User: The target is an HPt domain-containing protein from Nautiliaceae.

Target sequence: MGIQDYLYNEFDSNIIEEFLMMLDIMEDNLDLTIERLYTNYDEAVNDLFRMFHNLKSATAYLKIDRIKNFAHFVEDVLDKAREKHDVKEDLIDWLFKVADQFHEWYGNIDRNEELAPLHPDIFKVPKL

Starting minibinder: SLSEFVAKIVEILKEEVKKQEEKNKEVKNPAAKEKVKELIKEIKVLFKKFEKADLKEQVKIHDQLFELIAKVIIINDSEWMKNN

Predicted complex (target, then binder):
């Protein structure tokens, strides 16, 4: 059973359509926001935190535990990154690995597939 | 295959847990140190269950391992930052 089949079977269609719209917006903006860390670190890191906080909240409600736990971990790392003021290459490299995982799941959801398993590369957290 | 992929991931997670056990030795806060020890104990039980599980259960155990290991990493890193 694909992810969209699960969602429409378990939840109201209006909620699901809001979630899918949120994913589309995040897919369009995630890589660009990571790149903005070079030019406006404080704004971009807060935007990234809000993206993953919202992803965590939505996937918690929809009981998509794999994505929720991922978003929670990323949010925790970003919460610490918000206390800094300068970009580090370790953070950028790590965030693109995070983005790769999100893009894979976005594709799974868009094609109504089962979610890919989580890749452990994100455990190599950046030195902040 | 999925089976081979999940098995490779669990071996990587075992290596990460060993690293975190070493990092936890340097944690000074007794409550945080003990919390990590309890999480690692639970993680090791899940590794043992993984060895006996079928593929469907192995994927579920991998998800559980990720959650617990993420908590360990965050606690150890937070304690390191307080002392450095």
């Amino acid at each position: 059973m694909g992810i969209q089949d699960y969602l429409y079977n378990e939840f109201d269609s209006n909620i699901i359509e809001e979630f899918l719209m949120m994913l589309d917006i995040m897919e369009d903006n995630l890589d660009l926001t990571i790149e903005r860390l070079y030019t406006n670190y404080d704004e971009a890191v807060n935007d990234l935190f809000r993206m993953f906080h919202n992803l965590k909240s939505a996937t918690a409600y929809l009981k998509i535990d794999r994505i929720k736990n991922f978003a929670h971990f990323v949010e925790d790392v970003l919460d610490k990154a918000r206390e800094k003021h300068d970009v580090k290459e370790d953070l950028i490299d790590w965030l693109f690995k995070v983005a790769d995982q999100f893009h894979e799941w976005y594709g799974n959801i868009d094609r109504n597939e089962e979610l890919a398993p989580l890749h452990p590369d994100i455990f190599k957290v950046p030195k902040l | 295959s999925l089976s081979e992929f999940v098995a490779k991931i669990v071996e990587i997670l075992k290596e990460e847990v060993k690293k975190q056990e070493e990092k936890n030795k340097e944690v000074k806060n007794p409550a945080a140190k003990e919390k990590v020890k309890e999480l690692i104990k639970e993680i090791k039980v899940l590794f043992k269950k993984f060895e006996k599980a079928d593929l469907k259960e192995q994927v579920k155990i991998h998800d559980q391992l990720f959650e617990l290991i993420a908590k360990v990493i965050i606690i150890n890193d937070s304690e390191w930052m307080k002392n450095n």

All structures and binding outcomes here come from prediction, and none is measured. What does the binder edit Asp63Val do?

Model: The modelled interface deteriorates. Asp63, on the binder's third helix, forms a salt bridge with target Arg66. Valine has no charge to pair with arginine, which may be why this design cannot be placed reliably on the target. The starting sequence stays as the template, the best design so far.

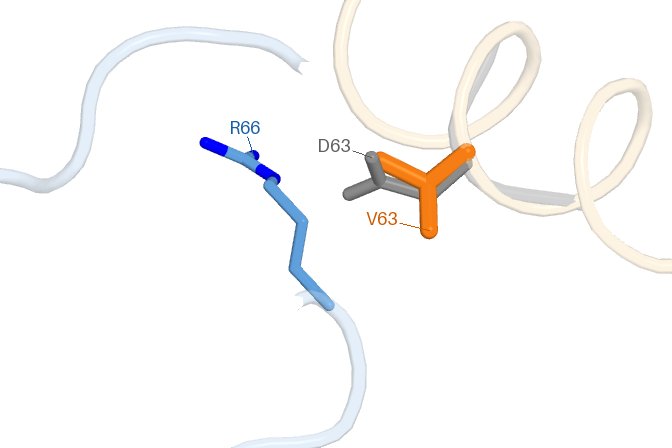
Asp63Val overlaid on the template's pose, with the old side chain gray, the new one orange and target Arg66 blue. The close-ups each come from a single predicted structure, whose polar contacts are dashed; the text goes by what most predictions agree on, which may be fewer bonds.

User: What about Ala70Ser?

Model: It is expected to hurt. Ala70, also on helix 3, rests against target Phe73, and with serine the binding arrangement becomes uncertain. A hydroxyl is costly to bury beside an aromatic ring, perhaps more than this template can afford.

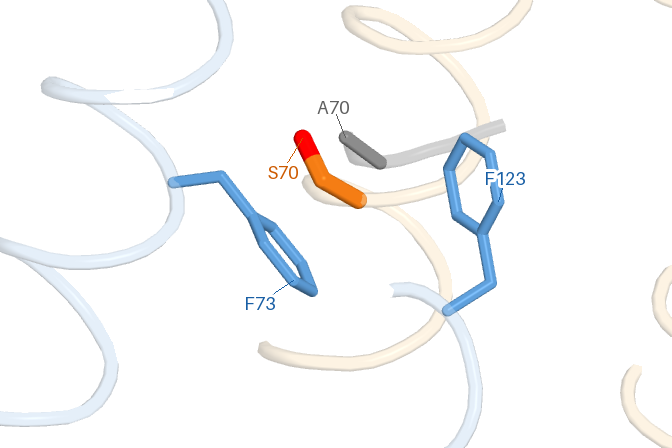
Ala70Ser beside target Phe73 and Phe123.

User: How does Ile69Val fare?

Model: The modelled interface deteriorates. Ile69 on helix 3 contacts target Phe123, while the valine design has no dependable placement. Valine is also greasy and branched but has one less carbon, suggesting that reach toward the ring matters.

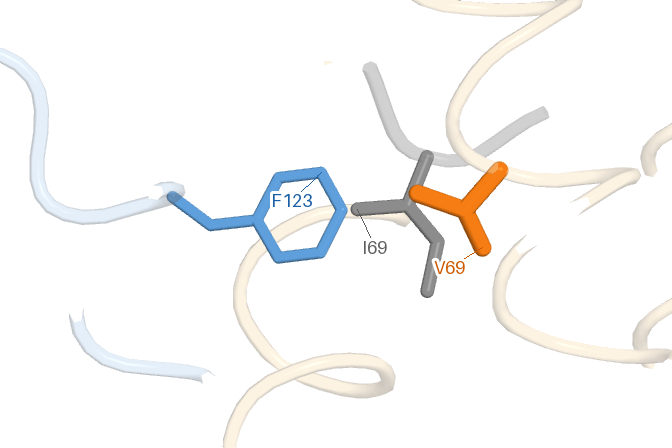
Ile69Val next to target Phe123.

User: And Phe66Val + Met81His?

Model: Together they are expected to hurt. On helix 3, Phe66 nestles among target Asn69, Phe70, Phe73, Leu118, Ile122 and Phe123, and Met81 lies against target Lys80. The new contacts cannot be read with confidence. Losing the central ring is a plausible cause, but this design does not separate the edits.

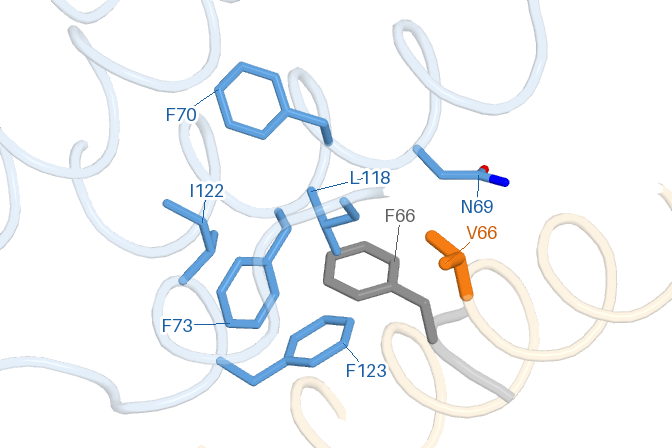
Phe66Val among target Asn69, Phe70, Phe73, Leu118, Ile122 and Phe123.

User: What happens with Ala70Leu?

Model: With leucine, the modelled interface deteriorates. Alanine's methyl group already meets target Phe73, so a larger side chain may crowd the ring and keep helix 3 from sitting close. That is an inference, since no trustworthy pose emerges.

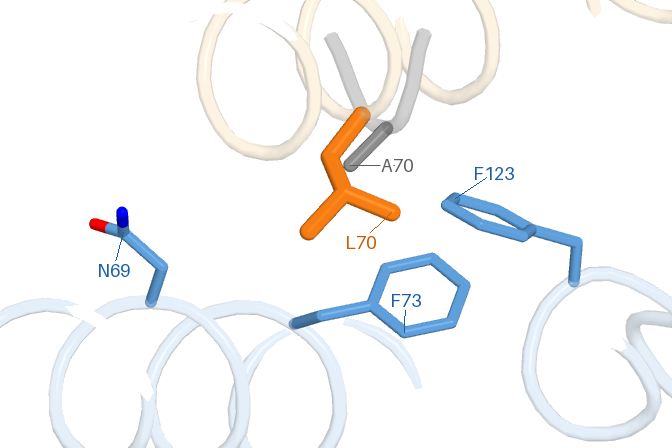
Ala70Leu with target Asn69, Phe73 and Phe123.

User: And Ala70Ile?

Model: Isoleucine is expected to hurt too. The template's close fit against target Phe73 gives way to an uncertain placement. Isoleucine branches right beside the backbone, and like leucine it probably needs more room than this spot offers.

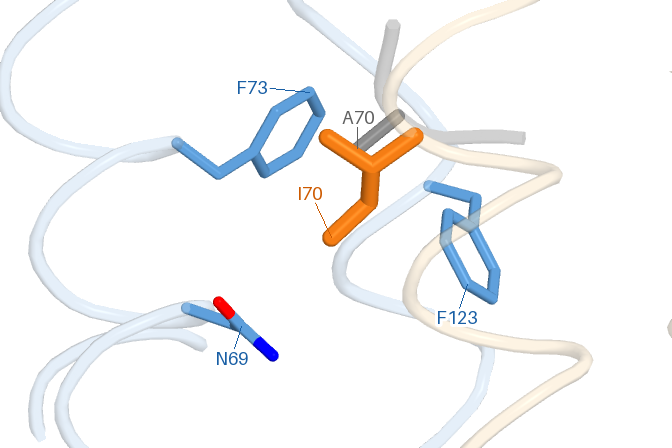
Ala70Ile with target Asn69, Phe73 and Phe123.

User: What does Ile74Arg do?

Model: The modelled interface deteriorates, so the starting sequence is still the template. Ile74 on helix 3 touches target Phe73 and Asp76. Arginine could in principle pair with that aspartate, but no reliable arrangement is predicted. Compact, nonpolar cover for the ring may matter more.

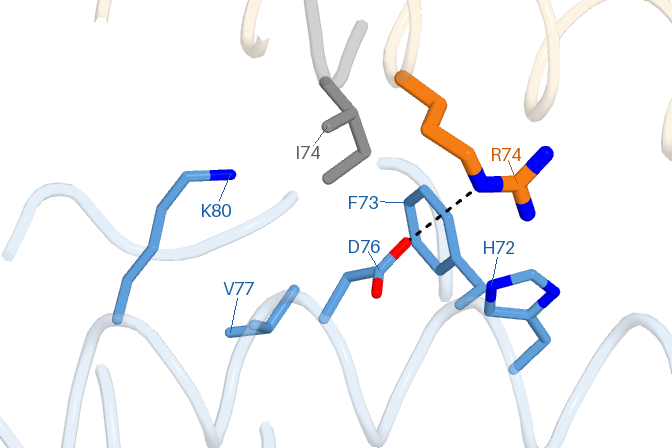
Ile74Arg near target His72, Phe73, Asp76, Val77 and Lys80.

User: How about Phe5Tyr?

Model: The modelled interface improves greatly, and this design becomes the template. Phe5, on the binder's first helix, contacts Pro117 and His119 in a target loop, while tyrosine keeps only Pro117. Its hydroxyl might suit a partly exposed position, but these contacts do not explain so large a gain.

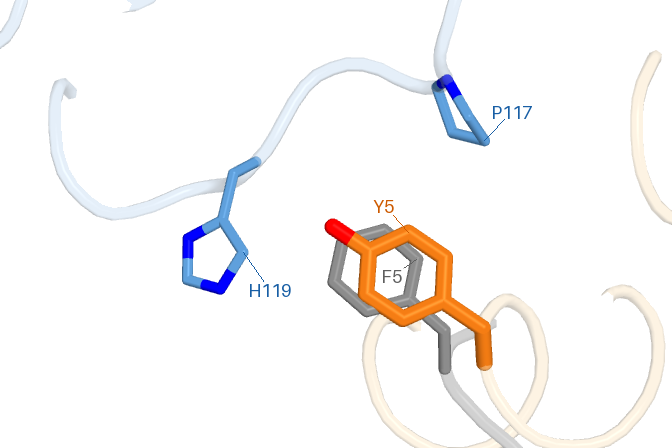
Phe5Tyr beside target Pro117 and His119.

User: On that template, what does Ile69Arg do?

Model: It is expected to hurt badly. Isoleucine gives target Phe123 a hydrophobic partner, whereas arginine leaves the binder without a convincing placement. Burying a long, charged side chain is probably costly. Taken with valine, this suggests that both size and nonpolar character count here.

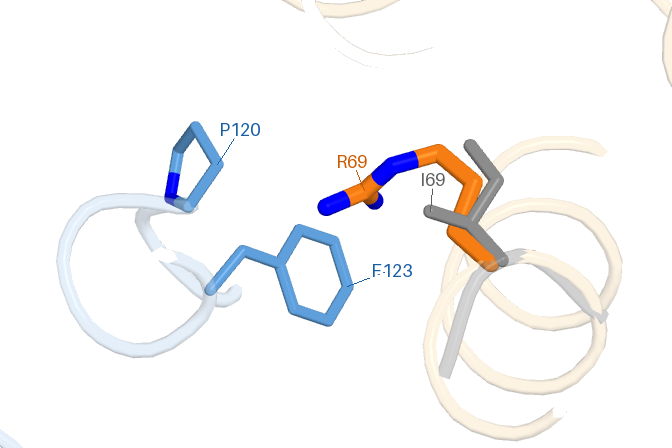
Ile69Arg overlaid on the template's pose, with target Pro120 and Phe123.

User: What about Ile9Ser?

Model: This edit is expected to help greatly, and it joins Tyr5 in the template. Both residues contact target Pro120 from helix 1, and elsewhere binder His62 loses a contact with target Pro117. A smaller side chain may let the helix settle more comfortably against Pro120, though the contacts alone leave the gain unexplained.

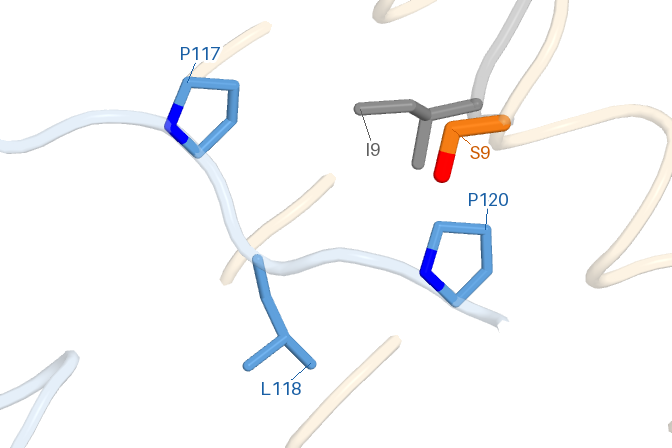
Ile9Ser near target Pro117, Leu118 and Pro120.

User: How does His62Thr + Met81Gln fare?

Model: The modelled interface deteriorates. His62 on helix 3 leans on target Leu118, but threonine finds no lasting contact. Glutamine only grazes target Lys80, where methionine lies against it. Packing thins at both sites, so either edit could be responsible.

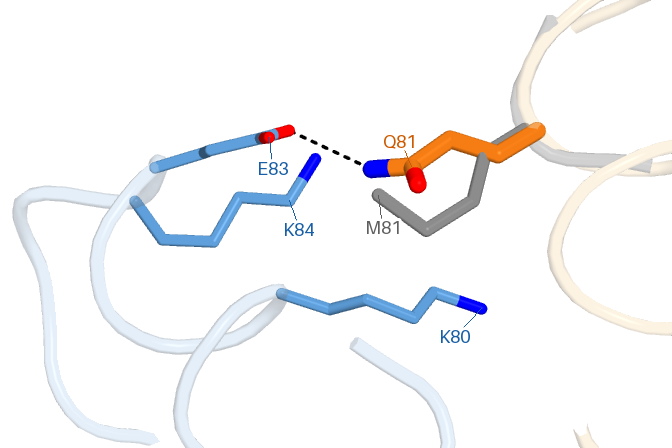
Met81Gln with target Lys80, Glu83 and Lys84.

User: And Glu16Arg + Ala70Leu?

Model: The pair is expected to hurt severely. In this template, Glu16 on helix 1 touches target Phe123, and Ala70 meets target Phe73 and Phe123. The edited binder has no dependable pose. Leucine is unfavorable alone in the starting sequence, so crowding may contribute, but the effect of reversing the charge at position 16 is unknown.

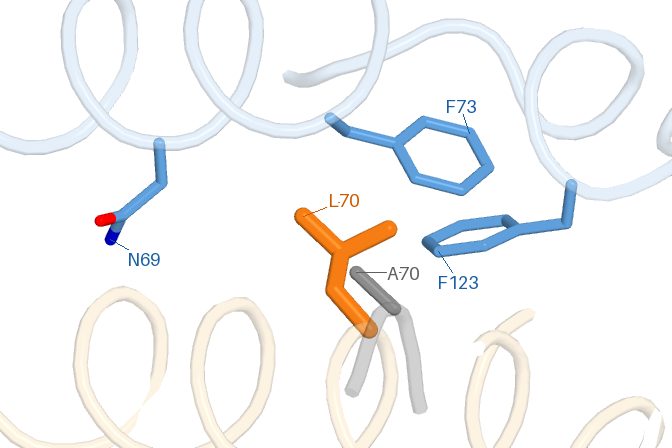
Ala70Leu near target Asn69, Phe73 and Phe123.

User: What happens with Asp63Lys + Asp77Thr?

Model: The modelled interface deteriorates sharply. Asp63 pairs with target Arg66, while Asp77, farther along helix 3, just brushes target Val125. The new design's position is too uncertain to assign contacts. Lysine would put like charges together at Arg66, a plausible penalty, although threonine's share is not isolated.

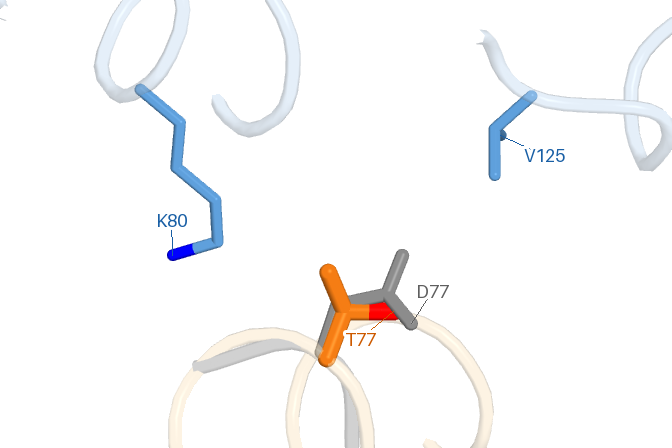
Asp77Thr overlaid on the template's pose, with target Lys80 and Val125.

User: What does Ala70Ser do on the current template?

Model: The modelled interface is essentially unchanged, and the template keeps alanine. Serine holds the contact with target Phe73 but drops the one with Phe123. Since the same edit is unfavorable in the starting sequence, the template with Tyr5 and Ser9 may better absorb a small polar substitution.

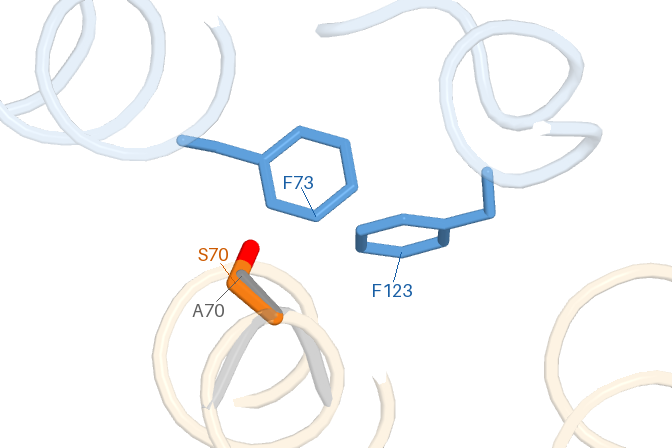
Ala70Ser with target Phe73 and Phe123.

User: How about Phe66Gln?

Model: Glutamine is expected to hurt considerably. Phe66 here contacts target Asn69, Phe70, Phe73, Leu118 and Phe123, and glutamine retains only Leu118 and Phe123. Binder Glu16 also loses touch with Phe123. A flexible polar amide seems a poor substitute for a broad ring in this largely hydrophobic pocket.

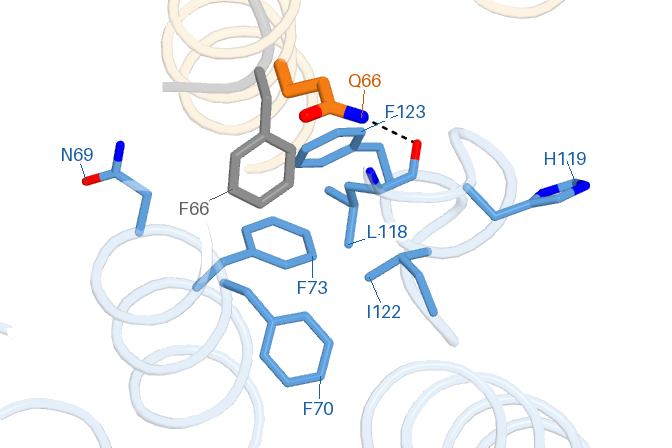
Phe66Gln among target Asn69, Phe70, Phe73, Leu118, His119, Ile122 and Phe123.

User: And Tyr5Ile?

Model: The modelled interface stays about level, and tyrosine is retained. In this template, Tyr5 rests on target Pro117 and hydrogen-bonds to the backbone of target Leu118, whereas isoleucine merely skims Pro117. The hydrogen bond therefore looks dispensable here, and the contacts do not explain why isoleucine does as well.

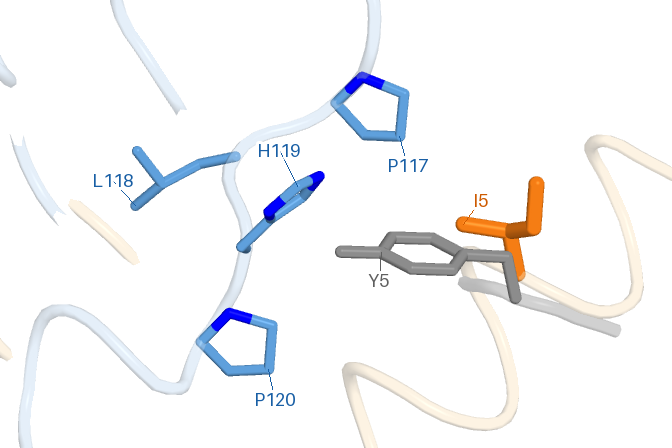
Tyr5Ile beside target Pro117, Leu118, His119 and Pro120.

User: What does His62Val do?

Model: With this edit the modelled interface deteriorates markedly. Histidine reaches target Leu118, while valine makes no consistent contact with the target. Threonine loses that contact too, so short side chains that branch near the backbone appear unable to span the gap to the loop.

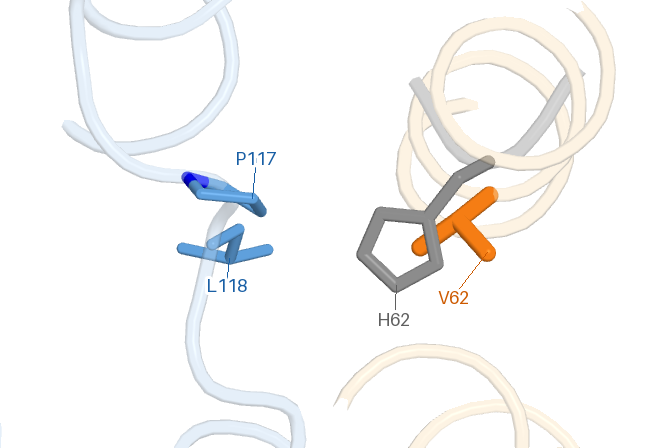
His62Val near target Pro117 and Leu118.

User: What about Val6Leu + Asp77Leu?

Model: The modelled interface improves, and both edits enter the template. On helix 1, Val6 has no stable target contact, while Leu6 lightly touches target Pro117. Position 77 trades a faint contact with target Val125 for faint ones with Lys80 and Leu128, and binder Phe66 loses target Asn69. Extra nonpolar surface at the edges may help, but such light contacts explain little, and neither edit can be credited alone.

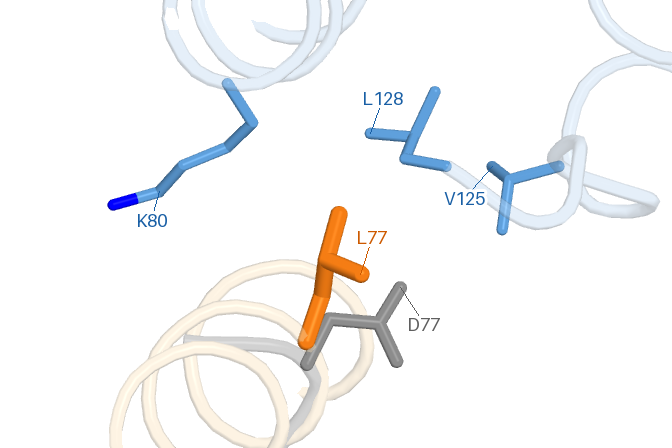
Asp77Leu with target Lys80, Val125 and Leu128.

User: Which design ranks best overall?

Model: The one carrying Phe5Tyr + Val6Leu + Ile9Ser + Asp77Leu. Its interface is confidently predicted and ranks far above that of the starting design.

Its sequence is: SLSEYLAKSVEILKEEVKKQEEKNKEVKNPAAKEKVKELIKEIKVLFKKFEKADLKEQVKIHDQLFELIAKVIIINLSEWMKNN

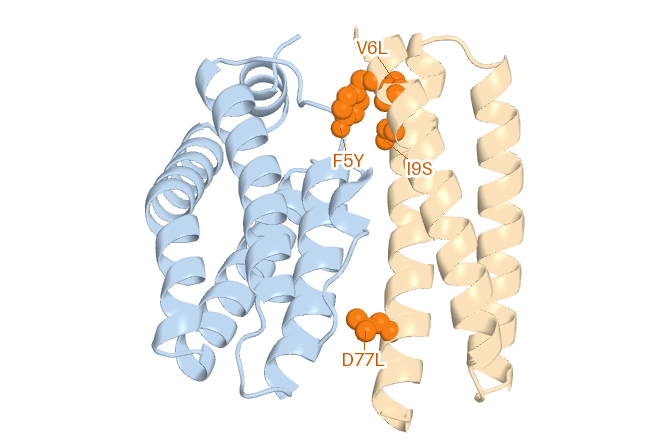
The whole final complex, with the target pale blue, the binder pale orange and side chains that differ from the start as orange spheres.

User: What does this target want from a binder?

Model: The predictions favor a closely fitted hydrophobic face on helix 3, set against target Phe73, Leu118, Ile122 and Phe123. That means an aromatic Phe66 at the center, isoleucines at 69 and 74, and a small residue at 70, where alanine is more dependable than serine. Binder Ile73 shares this face but is never varied. Alongside it, the predictions favor His62 reaching target Leu118 and an acidic Asp63 opposite target Arg66.

On helix 1, which meets target Pro117 and Pro120, the large predicted gains come from tyrosine over phenylalanine at 5 and serine over isoleucine at 9. With Ser9 present, isoleucine serves about as well at 5. Leucines at 6 and 77 are expected to help as a pair.

The predictions argue against bulk at 70, valine at 62, 63 or 69, arginine at 69 or 74, and glutamine at 66. Valine at 66 and lysine at 63 also look risky, though each appears only with another edit.